# Shaping a minibinder for SecB

The starting design is a 71-residue minibinder that lays its second strand alongside a strand of its target, the protein-export protein SecB from Rickettsiales.

Target sequence: MSKKSDVNGSVLVNAQYIKDLSFENPKAPYSLLGSEKPEVDVSIDIGAHNIQEETYEVVLEIQVKSVVKEDVQYLIDLKYAGVFTLDKGMNNEEREKVIFIQCPTIIFPYARRVISDISRDGGYLPLYISPVDFMTLYNNNKNKNSNEQFN

Starting design: GPPYRPVHVLAKMDKDGRMKIFIPYRFADDDEEVDDEEEYERVKEEFKKKFGDFDDEILKKNYKAFKKSLQ

Predicted complex (target, then binder):
Amino acid sequence: MSKKSDVNGSVLVNAQYIKDLSFENPKAPYSLLGSEKPEVDVSIDIGAHNIQEETYEVVLEIQVKSVVKEDVQYLIDLKYAGVFTLDKGMNNEEREKVIFIQCPTIIFPYARRVISDISRDGGYLPLYISPVDFMTLYNNNKNKNSNEQFN
Amino acid sequence: GPPYRPVHVLAKMDKDGRMKIFIPYRFADDDEEVDDEEEYERVKEEFKKKFGDFDDEILKKNYKAFKKSLQ
Repeated sequence: MSKKSDVNGSVLVNAQYIKDLSFENPKAPYSLLGSEKPEVDVSIDIGAHNIQEETYEVVLEIQVKSVVKEDVQYLIDLKYAGVFTLDKGMNNEEREKVIFIQCPTIIFPYARRVISDISRDGGYLPLYISPVDFMTLYNNNKNKNSNEQFN
Repeated sequence: GPPYRPVHVLAKMDKDGRMKIFIPYRFADDDEEVDDEEEYERVKEEFKKKFGDFDDEILKKNYKAFKKSLQ
């Protein structure tokens, strides 16, 4: 109770975990022998669902696809989740910001570590995903989609 | 640091209330930041394949902000 009552707009981290992880390395060992430079695409899909009252599971669905000359080297599919309890006094806008800014900021470093470890264990140069500025991305993108959902 | 770097960050908040982010990484050897227009168009097509339609004005704003952050 003391942590929730002390912080306006705060979040309590109840748990975090790998919800799902798959790694595909379809062309090993031959894909490990070249000096060709891969192209790596990272996609992140962030959502949340209400577990009870003000408690949410926030899930980072991260896909990594490494390609050399249109041939897939490896694929990573990771669902990394956190369970968060938010202050009861939040309005919908404040809640959305916590879910899409603060919660991802808290758990993304751990998801980044999972990805660097598994790419290394796959026999490749570890992939170190850069930090993501979730606040800037959310603020730049919130106006349009919020309005579209009313019709 | 690592031999490859992000060349763009695209994002949208979709109608299902999910935030979608796409970050292509490329080797920046002798690329002079990759020709911006050609790479941007490729990245937009990949983003559309994964996440569907997007607001081009918002994507351009994200791209400009990203390029500025590299300086």

Backbone hydrogen bonds join binder M19, I21, I23 and Y25 to target I46, I44, V42 and V40, while the binder's first strand and second helix meet a target helix around L137 and N141. All structures and outcomes are computed rather than measured, with binding changes reflecting how a structure prediction model scores each variant's interface. Each round mutates the running best, initially the starting design.

## Round 1

Problem: Binder D14, on the first strand, has no stable contact with the target. What does D14L do?

Solution: Predicted affinity falls, and the starting design stays. L14 finds no partner either, and binder K50 loses its contacts with target S43 and Q63, which suggests an indirect effect.

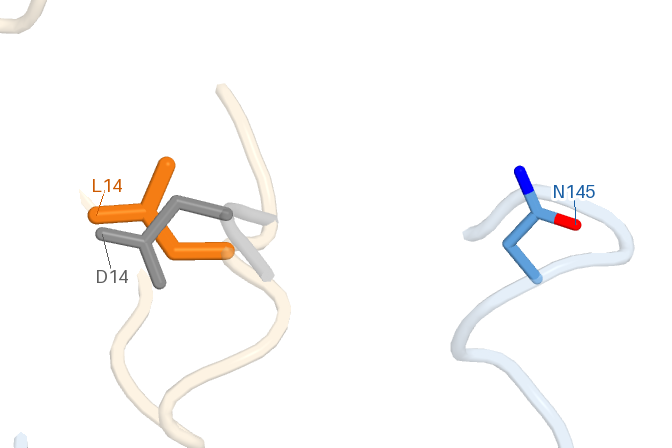
D14L near target N145, with the old side chain in gray, the new one in orange and the target in blue. These views use one predicted model apiece and draw its polar contacts as dashes; only those that persist from model to model count as bonds in the text.

## Round 2

Problem: Binder K20 and D55 form salt bridges with target D45 and K144, respectively. Binder F27 rests against target K37 and P38, and binder K50 meets target S43 and Q63. How do K20N, F27M, K50R and D55Y fare together?

Solution: Predicted binding is reduced, so the set is dropped. The new residues keep the same partners, but both salt bridges disappear. That may explain the decline, though no mutation is tested alone.

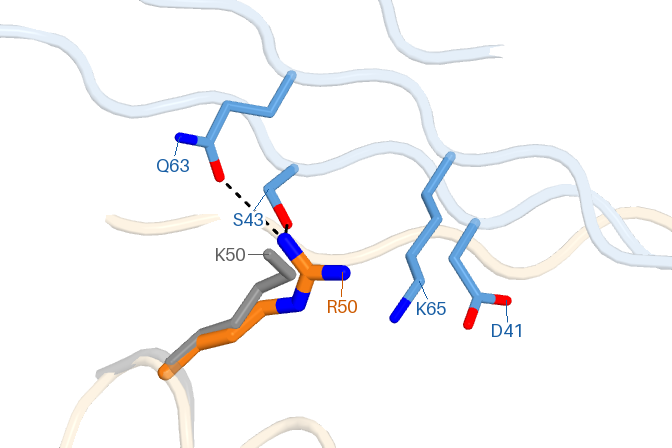
K50R with target D41, S43, Q63 and K65.

## Round 3

Problem: Binder R42 sits in the first helix, without a lasting target contact. Does R42K matter?

Solution: Predicted affinity rises, and K42 enters the running best. The lysine also lacks a partner. Elsewhere, binder R26 gains a hydrogen bond to the backbone of target V40, and binder N62 reaches target L137, but nothing at position 42 itself explains the gain.

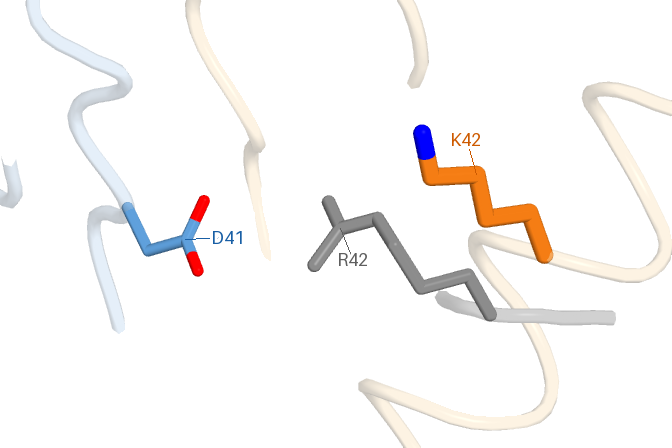
R42K with target D41.

## Round 4

Problem: On the second strand, binder R18 forms salt bridges with target D45 and E61 and lies against I46. What follows from R18K?

Solution: Predicted affinity is far lower, and R18 stays. Lysine keeps the charge but loses both bridges, only grazing target I46, G47, E61 and F100. Arginine's longer reach and broad guanidinium group probably let it span the two acids.

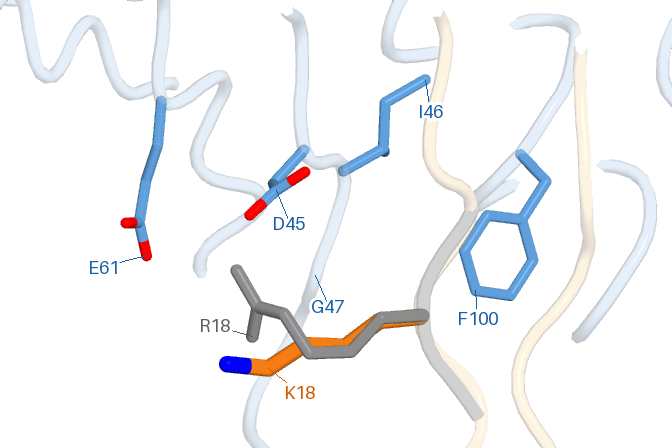
R18K with target D45, I46, G47, E61 and F100.

## Round 5

Problem: Binder P24, on the second strand, just brushes target V40 and D41. How does P24R compare?

Solution: It is superior by the score and is carried forward. R24 lies against target E39 and forms salt bridges with both E39 and D41. A positive charge likely suits this acidic patch, and replacing proline may also relax the strand.

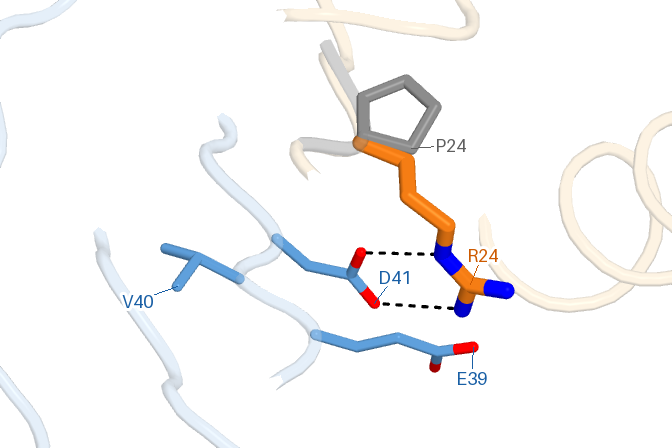
P24R with target E39, V40 and D41.

## Round 6

Problem: Binder I23 pairs with the backbone of target V42, and binder R26 bridges to target E39. Binder F51 covers target S43, while binder N62 meets target L137 and N140. What happens with I23N, R26Q, F51R and N62W?

Solution: Predicted binding is greatly reduced, and all four are discarded. The model cannot place this binder reliably, so new contacts cannot be read and no single mutation can be blamed.

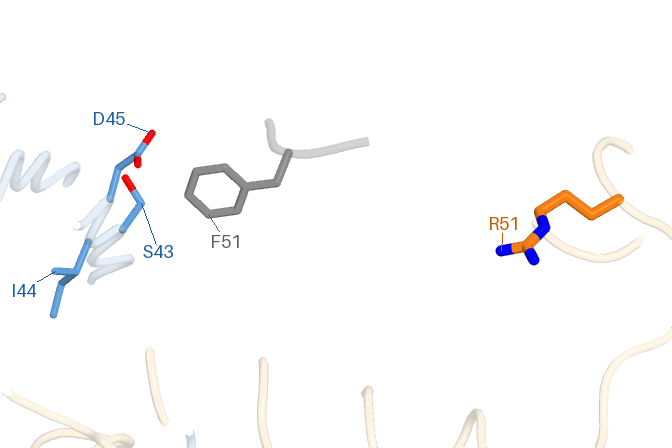
F51R with target S43, I44 and D45, the variant overlaid on the earlier design's pose.

## Round 7

Problem: Binder I58, in the second helix, leans on target N141 and K144. What is the effect of I58E?

Solution: Predicted affinity is lower, so I58 remains. Glutamate makes no stable contact, even with the oppositely charged target K144, and binder K61 parts from target N140. Nonpolar packing seems more useful here than a potential charge pair.

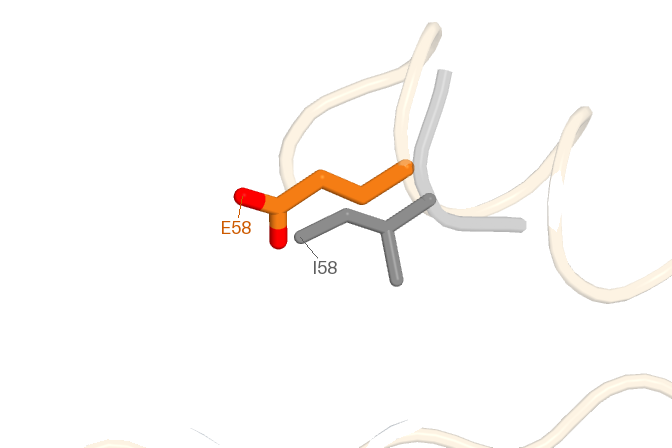
I58E, with the old binder overlaid on the new pose and no target residue close enough to draw.

## Round 8

Problem: Binder K42 has no regular target partner. With R24 now present, what does the reversal K42R do?

Solution: Predicted binding is essentially unchanged, and the running best keeps K42. Arginine makes no lasting contact either, which casts doubt on any general advantage for lysine in round 3.

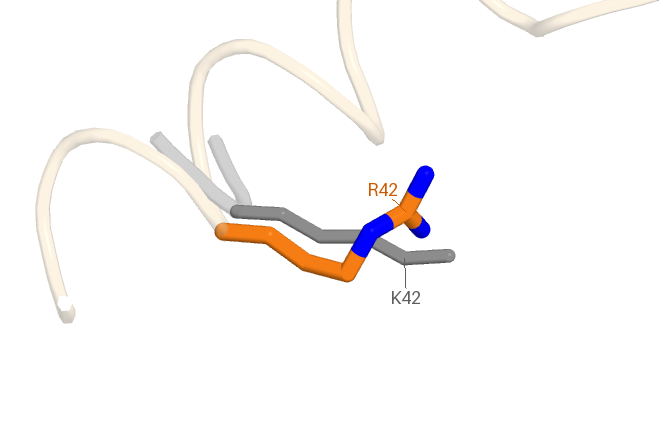
K42R, with no target residue near enough to show.

## Round 9

Problem: Binder F27, on the second strand, now sits against target K37 and L125. How does F27Y fare?

Solution: It is inferior by the score, and F27 is retained. Tyrosine touches the same residues, so the contacts offer no clear cause. Its hydroxyl may be awkward to accommodate beside a leucine.

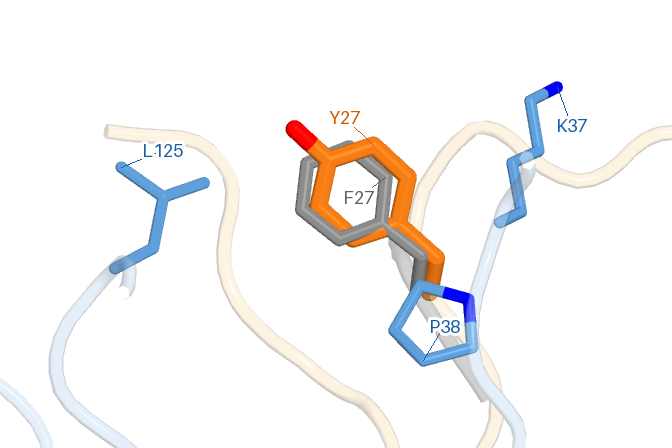
F27Y with target K37, P38 and L125.

## Round 10

Problem: Binder K15 lies in a loop and holds no steady contact with the target. What comes of K15L?

Solution: Predicted affinity falls, and the mutation is set aside. Leucine gains no partner and the other contacts stay as they are, leaving the decline unexplained.

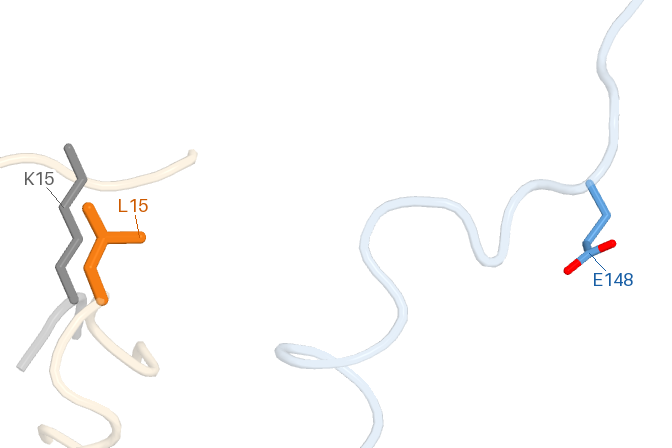
K15L with target E148.

## Round 11

Problem: Binder F22, midway along the second strand, rests on target D41. What does F22R bring?

Solution: Predicted affinity falls steeply, so F22 stays. The model finds no trustworthy placement for the variant. The aromatic ring may support the strand or the binder's fold in a way arginine cannot, despite the nearby acid.

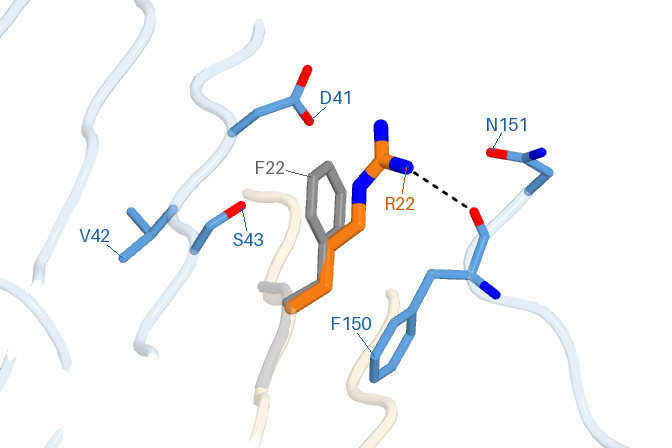
F22R with target D41, V42, S43, F150 and N151.

## Round 12

Problem: Binder K12, on the first strand, only skims target N141. What is the result of K12A?

Solution: Predicted binding is improved, and A12 joins the running best. Alanine itself scarcely reaches target L137, but binder M19 gains packing with target F134 and L137, as does binder Y4 with target L125. Although some other contacts lapse, removing a long charged side chain may let these nonpolar surfaces settle together.

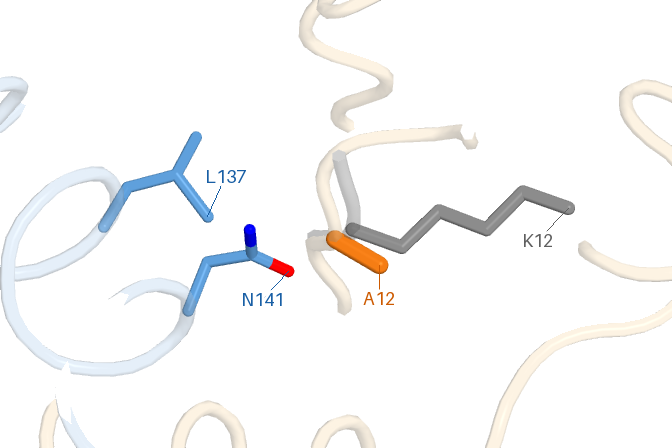
K12A with target L137 and N141.

## Round 13

Problem: Binder Y4 touches target P38, V40, L125 and L127, and binder M19 nestles among target I46, F100, F134, L137 and Y138. Binder Y25 meets target V40, V42, L127 and S130, while binder D29 bridges to target K37. How do Y4V, M19K, Y25H and D29Y perform?

Solution: The variant is far inferior by the score and is dropped. V4 loses its contacts, Y29 gives up the salt bridge, and H25 no longer packs against target V40 or V42. K19 keeps the backbone pairing but puts a charge in nonpolar surroundings. Any of these could contribute.

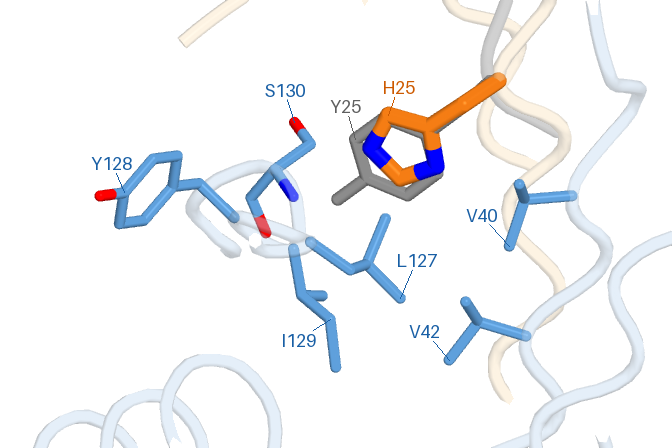
Y25H with target V40, V42, L127, Y128, I129 and S130.

## Round 14

Problem: Binder K42 still lacks a stable target contact. What does K42R do with A12 in place?

Solution: Predicted affinity is about level, and the running best stands. R42 again engages nothing on the target, consistent with either basic residue serving here.

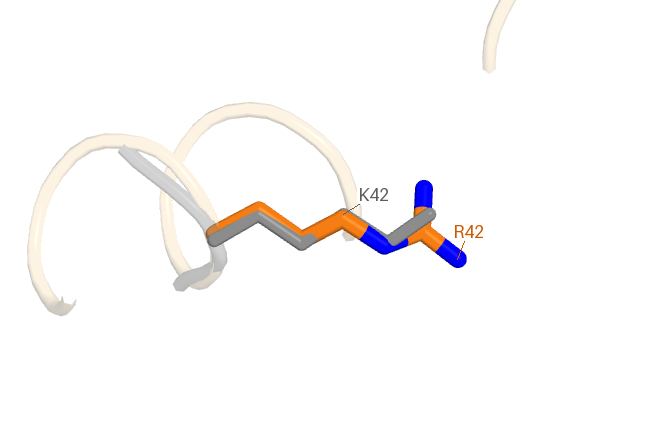
K42R, with no target residue within drawing range.

## Round 15

Problem: Binder E45, in the first helix, has no persistent target contact. Does the charge reversal E45R change anything?

Solution: Predicted binding is about the same, so E45 is kept. Arginine finds no partner either, and the position probably lies outside the interface.

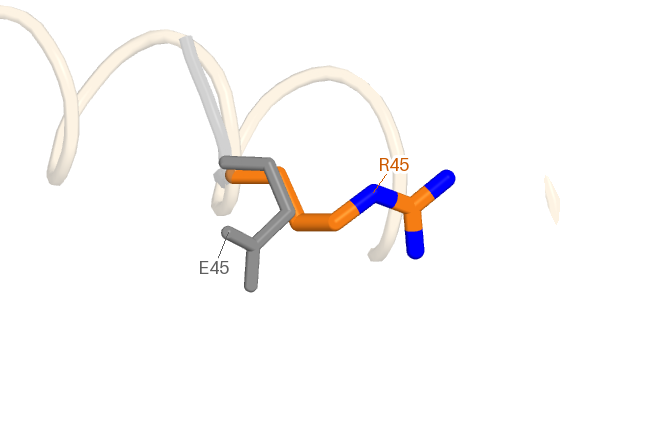
E45R, with no target residue close enough to appear.

## Round 16

Problem: Binder V7 and V9, on the first strand, and K42 currently make no steady target contacts. Binder E46, in the first helix, sits near the like-charged target D41. What do V7T, V9L, K42R and E46K do together?

Solution: Predicted affinity is higher, and all four are carried forward. K46 forms a salt bridge with target D41 and L9 reaches target L137, while T7 and R42 remain unengaged. Turning repulsion into attraction and adding nonpolar packing are both plausible causes, but neither is isolated.

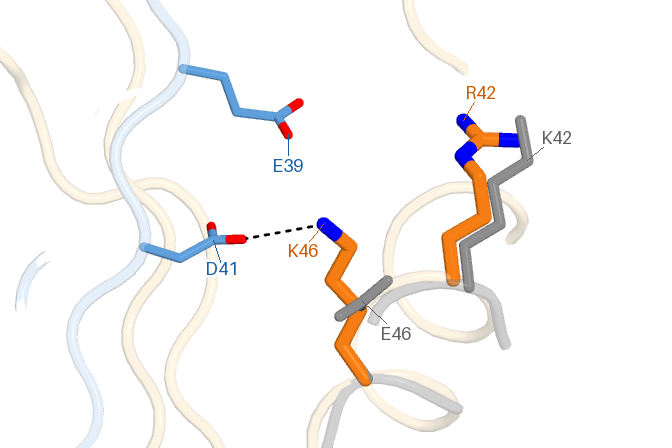
E46K and K42R with target E39 and D41.

## The overall best

The round 16 design is the overall best, far superior to the start by the score and with a confidently predicted interface. It carries V7T, V9L, K12A, P24R and E46K, with position 42 back to arginine.

Final design: GPPYRPTHLLAAMDKDGRMKIFIRYRFADDDEEVDDEEEYERVKEKFKKKFGDFDDEILKKNYKAFKKSLQ

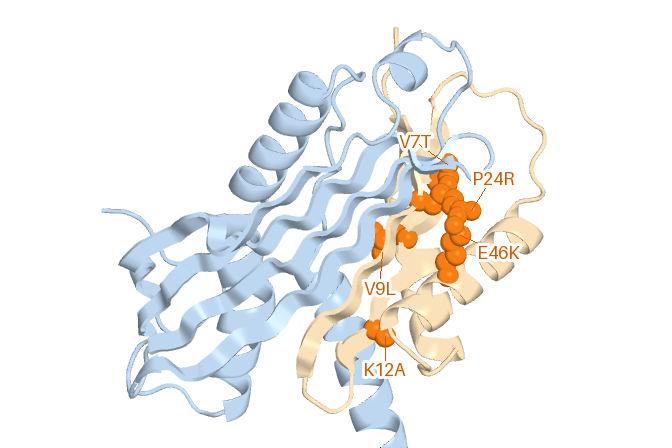
The whole final complex, with the target in pale blue, the binder in pale orange and side chains that differ from the start as orange spheres.

## What SecB wants from a binder

The predictions favor a binder strand that pairs with target V40 through I46 and offers positive charges to the surrounding acids. Binder R18 and K20 serve the target D45 end, while binder R24, R26 and K46 serve target E39 and D41. At binder position 18, arginine is strongly preferred to lysine.

Nonpolar packing completes the modelled interface. Binder L9, M19 and I21 gather around target L137, binder I58 rests on target K144, and the binder's aromatic Y4, Y25 and F27 cover the region around target L125 and L127. Phenylalanine is favored at binder positions 22 and 27, and a small side chain at 12.

The predictions argue against arginine at binder position 22, glutamate at 58 and leucine at 14 or 15. Less certainly, since the evidence comes from combined mutations, they also disfavor a charge at 19, an acid at 46 and the loss of existing salt bridges.